The target is the Pvc16 N-terminal domain-containing protein from Actinomycetes.

Target sequence: MASYQAIAAVAEAVKRLLEQSWVQTPDGLRPQFAVYNGAEFDSPMATGISVFVYQVTIDATQRTLPASGPGRRRPLPVDVALLLTAWAPSAASEHTLLGFAMRTLADHPVLSSGFLNAGTQGVFGADETVEVVAGQLSNDEIFQLWQALPGNLQLSVPYLAKVVRIESDVAPSGRPVLVREFDMAEGLQ

Starting minibinder: SSRMERFLAMLIRSLKKPGLSRSQKRLYKRVYEKQYRKFLRKGPGASSRERRLIERAARLVERVMNS

Predicted complex (target, then binder):
């Protein structure tokens, strides 16, 4: 199971996958790849792809997952909604960048633990993976999302990182309850 | 086309749909209002197509809010 740093690690891993998969093109595109927060949409990169986590939800279909092992509490299963946005001076370059991103994620739908941990080690277990699938946004959801951002609608495609299981740090219950005794005779301190 | 033109075109298509809910009508009005403020800030820099789309969207919002 993954640590509570997992959401950040997924976003960085998707960015890293795109960055490492980019092959220099004859037209000379030199895209940047970055994880954005909402404020960065006010001054976006000139050319490239931004990765933005726009929603994290508890995966209701897996709320009843068993504990990850003896002495551990149940993991927190989340889905991480990602928006990949293409930025360029021309529509043709935006379309090229988006096509590249979509092709790359279709070819590499499963992020390995090595990839997930490359930025911060030990976030995911050695055998853990995260599947990234196409997401969906209705027109009304697109309107709501871009209303909350400082920019205007920009060519984007939604994705979902499925079933990120976040491990609990809480120790197993069963320790004896310790009675705290106060000595009411002040001055023993 | 500009990013504003794309956004306005999508808004206009949405405003034309039959059977809009009250929450959809409010959402589309808010979307229009934000785009109108951005259009005003462009001033002389706004294209004639942007101006036409803003005017069309305004009429559709009025119709929708009064229906």
């Amino acid at each position: 199971m993954a640590s509570y740093q997992a959401i950040a690690a997924v976003a960085e891993a998707v960015k890293r996958l795109l960055e490492q998969s980019w092959v220099q093109t004859p037209d000379g595109l030199r895209p940047q790849f970055a994880v954005y927060n909402g404020a960065e949409f006010d001054s976006p990169m000139a050319t490239g792809i931004s990765v933005f986590v726009y929603q994290v939800t508890i995966d209701a279909t897996q709320r009843t997952l068993p504990a990850s092992g003896p002495g551990r509490r149940r993991p927190l299963p989340v889905d991480v909604a990602l928006l990949l946005t293409a930025w360029a001076p021309s529509a043709a370059s935006e379309h090229t960048l988006l096509g590249f991103a979509m092709r790359t994620l279709a070819d590499h739908p499963v992020l390995s633990s090595g990839f997930l941990n490359a930025g911060t080690q030990g976030v995911f277990g050695a055998d853990e993976t995260v599947e990234v699938v196409a997401g969906q946004l209705s027109n009304d959801e697109i309107f709501q999302l871009w209303q909350a951002l400082p920019g205007n609608l920009q060519l984007s495609v939604p994705y979902l990182a499925k079933v990120v299981r976040i491990e609990s740090d809480v120790a197993p219950s069963g320790r004896p309850v310790l009675v705290r005794e106060f000595d009411m005779a002040e001055g023993l301190q | 086309s500009s990013r504003m033109e794309r956004f306005l075109a999508m808004l206009i298509r949405s405003l034309k749909k039959p059977g809009l809910s009250r929450s959809q009508k409010r959402l589309y009005k808010r979307v229009y209002e934000k785009q109108y403020r951005k259009f005003l800030r462009k001033g002389p820099g706004a294209s004639s197509r942007e101006r036409r789309l803003i005017e069309r969207a305004a009429r559709l919002v009025e119709r929708v809010m009064n229906s």

Every structure and effect here comes from computer predictions and comparisons between them, not from measurement.

In this binder, R3Q+M10W is predicted to reduce binding sharply. Binder R3, in the first helix, makes a salt bridge with target E94 and a hydrogen bond to target Q154, while binder M10 rests against target N139, I142 and F143. Glutamine gives up the charge, and tryptophan may be too bulky, but the mutant cannot be placed reliably on the target, so both explanations are inferences. The starting sequence remains the working design, the best so far and the base for the next mutant.

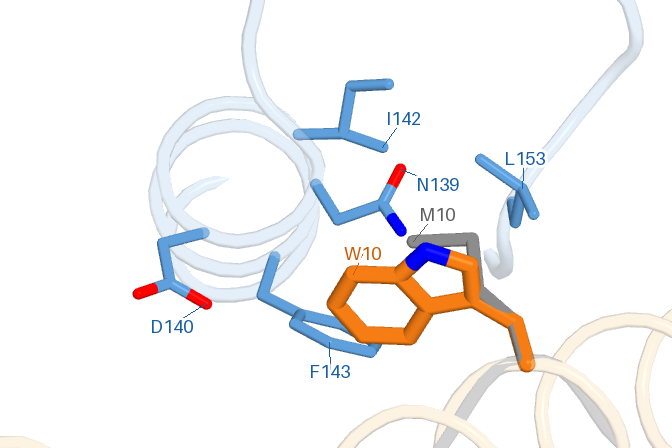
M10W overlaid on the earlier pose near target N139, I142 and F143, with the old side chain gray, the new one orange and target residues blue. These views use one predicted model apiece and draw its polar contacts as dashes; the description keeps to bonds found in a majority of the models.

Predicted binding by the R3Y+V31L+K34V mutant trails far behind that of the working design. In the binder's second helix, V31 touches target F143, and K34 donates hydrogen bonds to the target backbone at W146, Q147 and L149. No dependable complex emerges, but valine's side chain cannot make those bonds, nor can tyrosine keep the salt bridge to target E94.

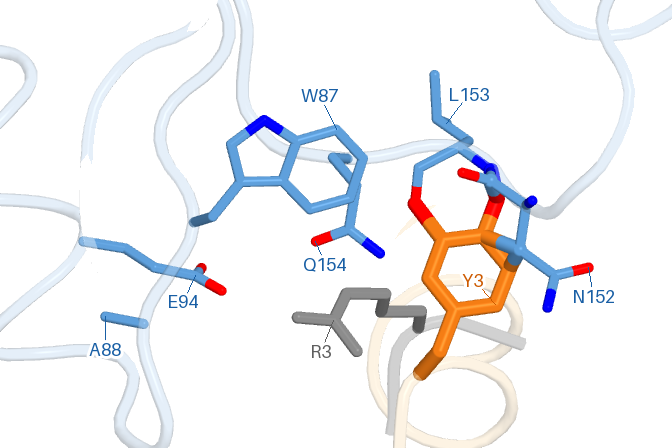
R3Y beside target E94, L153 and Q154.

Modelled binding to the target under L27F+R30T is severely impaired. Binder L27 lies against target D140, F143 and Q144, and binder R30 has a backbone hydrogen bond with target Q147. The mutant's placement is uncertain; phenylalanine might crowd the leucine's site, or threonine, which branches close to the backbone, might weaken the helix.

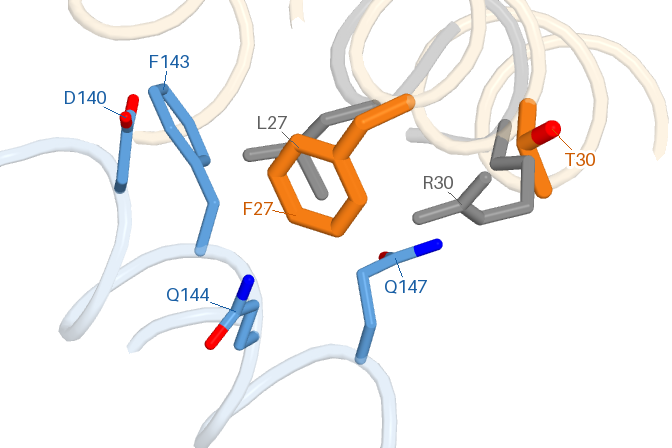
L27F and R30T with target D140, F143, Q144 and Q147.

Following R3P+F7W+R30Q, computed affinity is roughly maintained relative to the working design. Proline loses the bonds to target E94 and Q154. Tryptophan keeps the old phenylalanine's contacts with target F143 and L153, reaches target W146 and hydrogen-bonds to target N152, while glutamine retains the backbone bond with target Q147. Gains at binder position 7 may offset losses at position 3 and elsewhere, but the mutant is not carried forward.

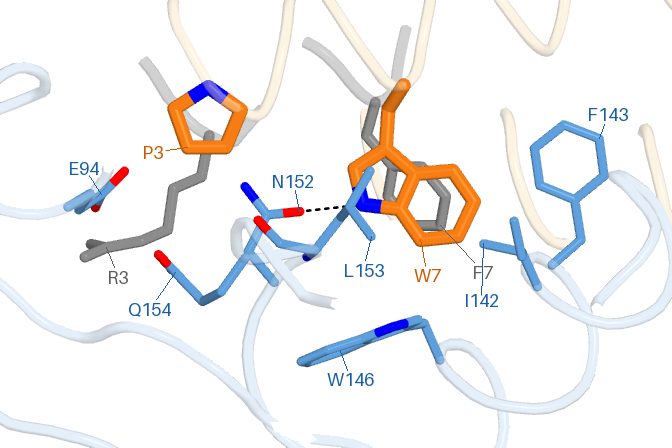
F7W and R3P among target E94, F143, W146, N152 and L153.

Checked in silico, R3F+R6N+R30H looks like a downgrade. Phenylalanine lies against target L153, Q154 and L155 but gives up the salt bridge. Binder position 6 loses its faint contact, and histidine touches target Q147 without the former hydrogen bond. Binder K34 also lets go of target Q147, and binder Q35 loses its bond to target N152, so the added packing seems not to repay the lost polar contacts.

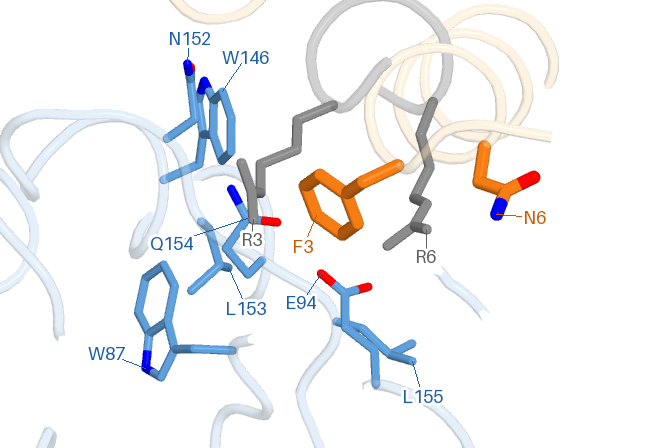
R3F and R6N near target E94, L153, Q154 and L155.

In this binder, R6E+F7S+K34Q greatly reduces predicted binding. With no trustworthy complex to inspect, chemistry suggests several causes. Glutamate puts a negative charge near target E94, serine removes the ring that covers target F143 and L153, and glutamine offers the target's backbone carbonyls a shorter, uncharged partner.

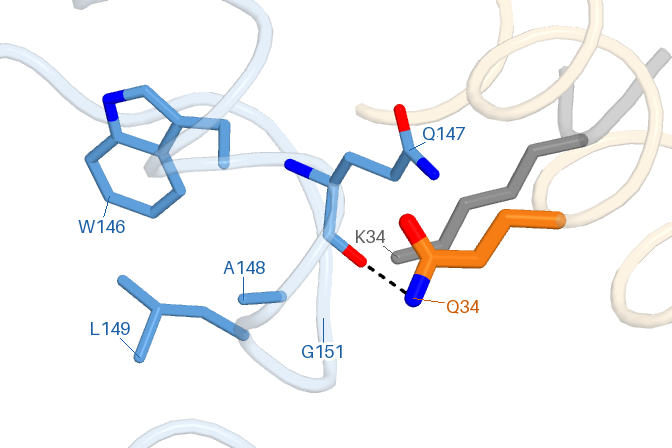
K34Q beside target W146, Q147, L149 and G151.

Binding by the M4Y+V31M+Q35T mutant is expected to fall well short of the working design's. Binder M4 only grazes target N152, whereas binder Q35 hydrogen-bonds to it. Threonine may be too short for that bond, and methionine may fit target F143 less neatly than valine does, though the new contacts are unresolved.

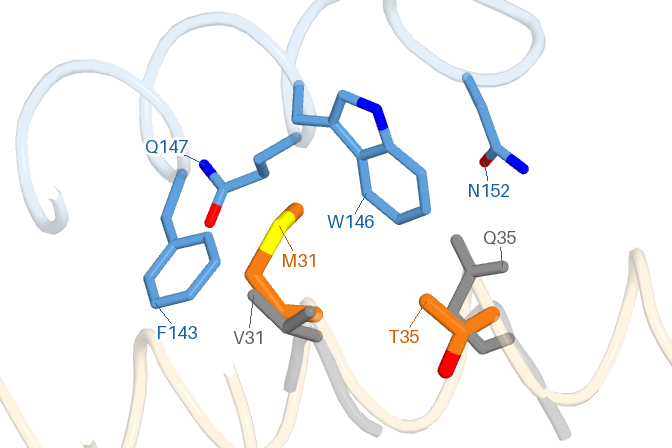
V31M and Q35T with target F143, W146, Q147 and N152.

Under L27K+K34I, computed binding to the target is badly impaired, and the binder finds no definite position. Isoleucine cannot replace the hydrogen bonds from binder K34 to the target backbone. The new lysine could in principle pair with target D140, but it also brings a charge to the hydrophobic contact with target F143.

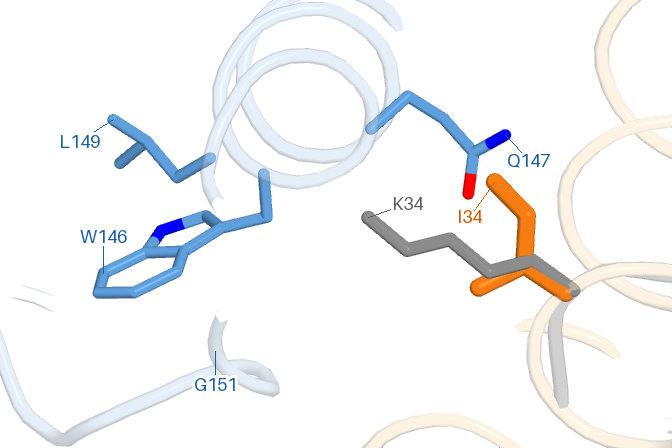
K34I superimposed on the earlier pose, with target W146, Q147, L149 and G151.

Predicted affinity following L27V+Y28W+Q35H decreases steeply from that of the working design. Binder Y28 hydrogen-bonds to target D140 and rests against both it and target F143. Tryptophan is larger and lacks the hydroxyl, valine has less reach than leucine, and histidine may miss target N152. The modelled complex is too uncertain to separate these possibilities.

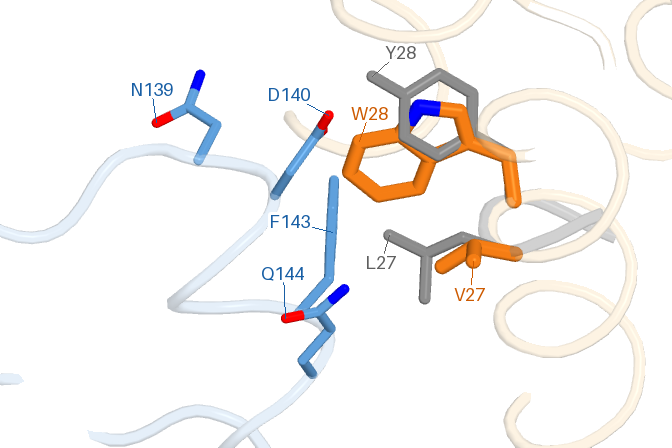
L27V and Y28W overlaid on the earlier pose near target D140, F143 and Q144.

Tested computationally, R6M+L27I looks like a major downgrade, with no reliable bound arrangement. The old contacts do not readily explain so large a loss, since binder R6 only brushes the target and isoleucine is an isomer of leucine. Side-chain shape beside target F143 may matter, as may positive charge near target E94.

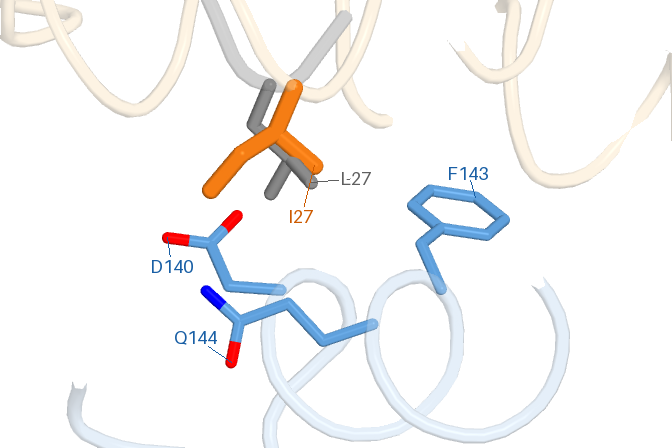
L27I against target D140, F143 and Q144.

In this binder, R6E+M10S+K38R is expected to weaken binding greatly. Serine is probably too small to cover target N139, I142 and F143 as methionine does, and glutamate may repel target E94. Binder K38 hydrogen-bonds to target G151 and N152, but the prediction is too unsettled to show whether arginine does likewise.

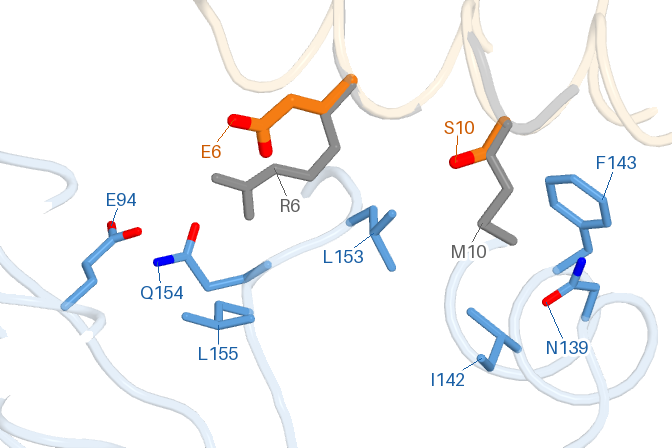
M10S and R6E laid onto the earlier pose, with target E94, N139, I142 and F143.

Modelled binding by the Y28K+V31S mutant lags far behind the working design's. Both original binder residues touch target F143, and both replacements are more polar. No clear binding mode appears, plausibly because that ring loses hydrophobic cover, which a possible lysine pairing with target D140 would not restore.

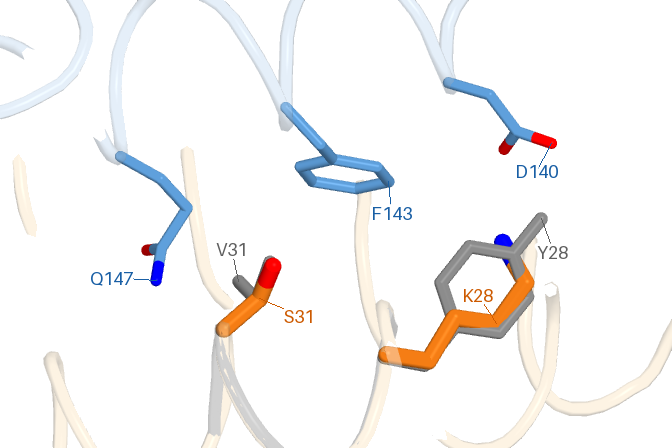
Y28K and V31S superimposed on the earlier pose beside target D140, F143 and Q147.

Binding to the target under F7L+L11M is predicted to be heavily impaired. Binder F7 and L11 both meet target F143, and the phenylalanine also reaches target L153. Although the replacements are hydrophobic, the mutant has no convincing placement, which suggests that shape matters here as well.

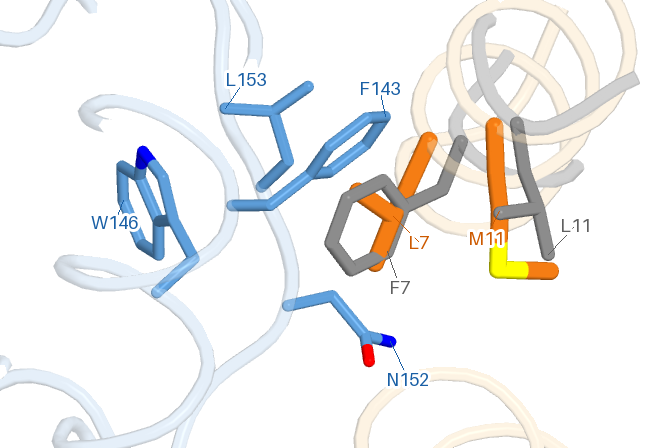
F7L and L11M near target F143, W146 and L153.

Following S2W+F7T, computed affinity increases greatly over the working design's. Binder S2 has no lasting contact, but tryptophan spreads across target P89, S90, A91 and E94 and hydrogen-bonds to that glutamate. Its broad ring and NH group suit a surface that offers both packing and an acceptor. Threonine only skims target F143 and L153.

Elsewhere, binder R3 gains a bond to the backbone of target A88, binder R6 settles against target L155, binder K34 exchanges target Q147 for G151, and binder S14 leaves target F143. The tryptophan's new patch is the likeliest source of the gain, although neither mutation is tested alone. This mutant becomes the working design.

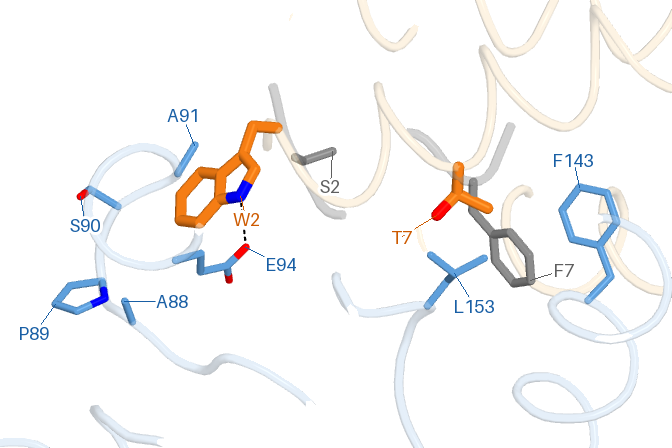
S2W and F7T with target P89, S90, A91, E94, F143 and L153.

Checked in silico against this new working design, K34G+K38R looks like a step down. Glycine loses the lysine's bonds to the target backbone at W146, L149 and G151, and may also loosen the helix. Arginine keeps the contacts with target N152 and adds a bond to the backbone of target G151, apparently too little to compensate. Neither mutation is kept.

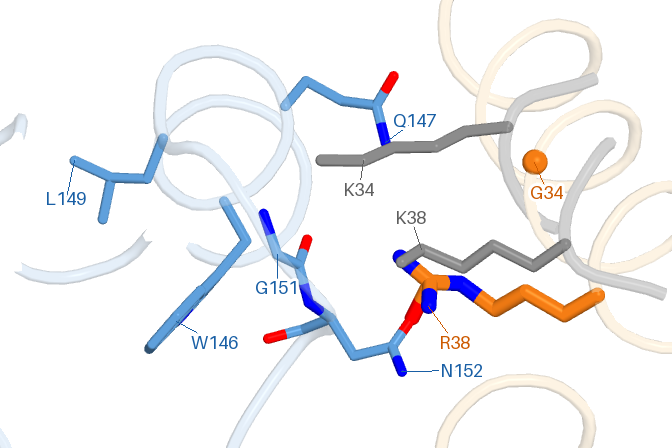
K38R and K34G beside target W146, L149, G151 and N152.

In this binder, R3K+K38F+L40E boosts predicted binding. Lysine preserves the salt bridge to target E94 and the hydrogen bond to target Q154, though it loses the bond to target A88. Phenylalanine trades a hydrogen bond to target N152 for a broader contact over target G151 and N152, where glycine's exposed backbone may suit a flat ring. Binder position 40 has no stable target contact before or after. Binder T7 now rests on target L153, and binder K34 regains contact with target Q147. The credit cannot be divided, and all three mutations enter the working design.

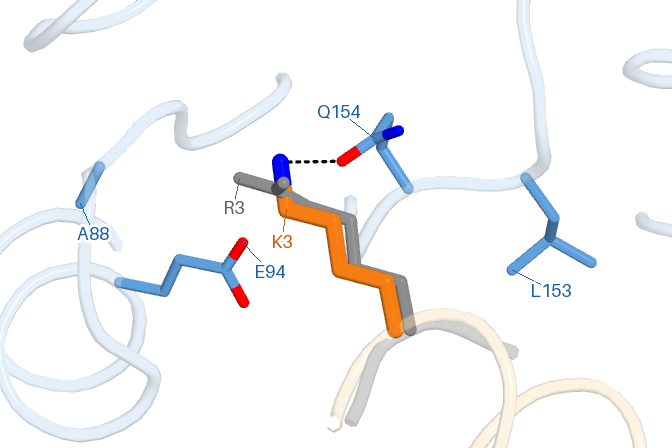
R3K near target A88, E94, L153 and Q154.

Computed binding by the Y28R+Q35R mutant falls far below that of the updated working design. Binder Y28 engages target D140 and F143, and binder Q35 bonds to target N152. Arginines can donate hydrogen bonds too, but their length and charge may not fit these sites. No credible complex is available to confirm this.

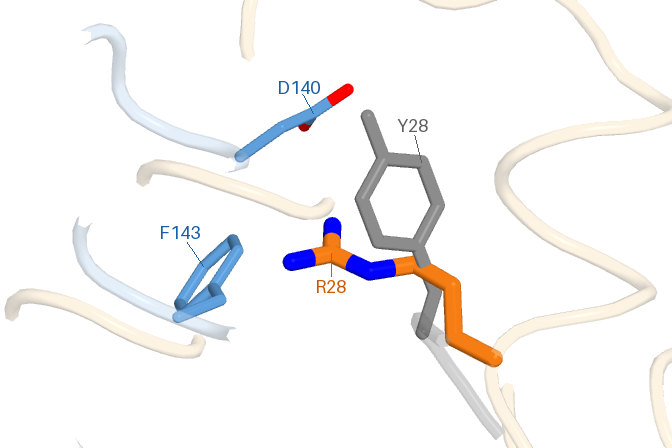
Y28R overlaid on the earlier pose beside target D140 and F143.

The best design overall carries S2W+R3K+F7T+K38F+L40E. It is predicted to bind far better than the start, with a confidently modelled interface.

Final sequence: SWKMERTLAMLIRSLKKPGLSRSQKRLYKRVYEKQYRFFERKGPGASSRERRLIERAARLVERVMNS

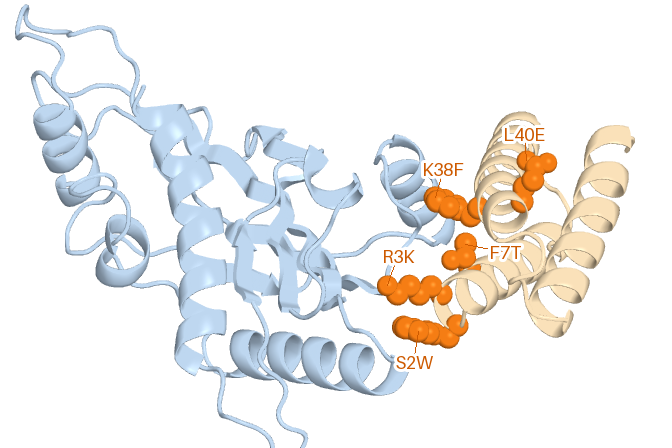
The final complex, with the target pale blue, the binder pale orange and side chains that differ from the start as orange spheres.

On the binder's first helix, the predictions favor tryptophan at position 2, covering target P89, S90, A91 and E94, and positive side chains at positions 3 and 6, both of which end up in salt bridges with target E94. Binder position 7 need not be aromatic, since threonine serves there alongside the new tryptophan. Around target F143, they favor keeping binder M10, L27, Y28 and V31 as a hydrophobic cluster, with binder Q24 and Y28 hydrogen-bonding to target D140. Farther along the second helix, they favor K34 for the target backbone at W146, L149 and G151, Q35 for target N152, and phenylalanine at position 38 over target G151 and N152.

The predictions argue against an acidic residue at binder position 6, removing the lysine at position 34, and resizing the cluster around target F143 or making it more polar. Because every mutant combines mutations, these preferences are better supported as combinations than as rules for single positions.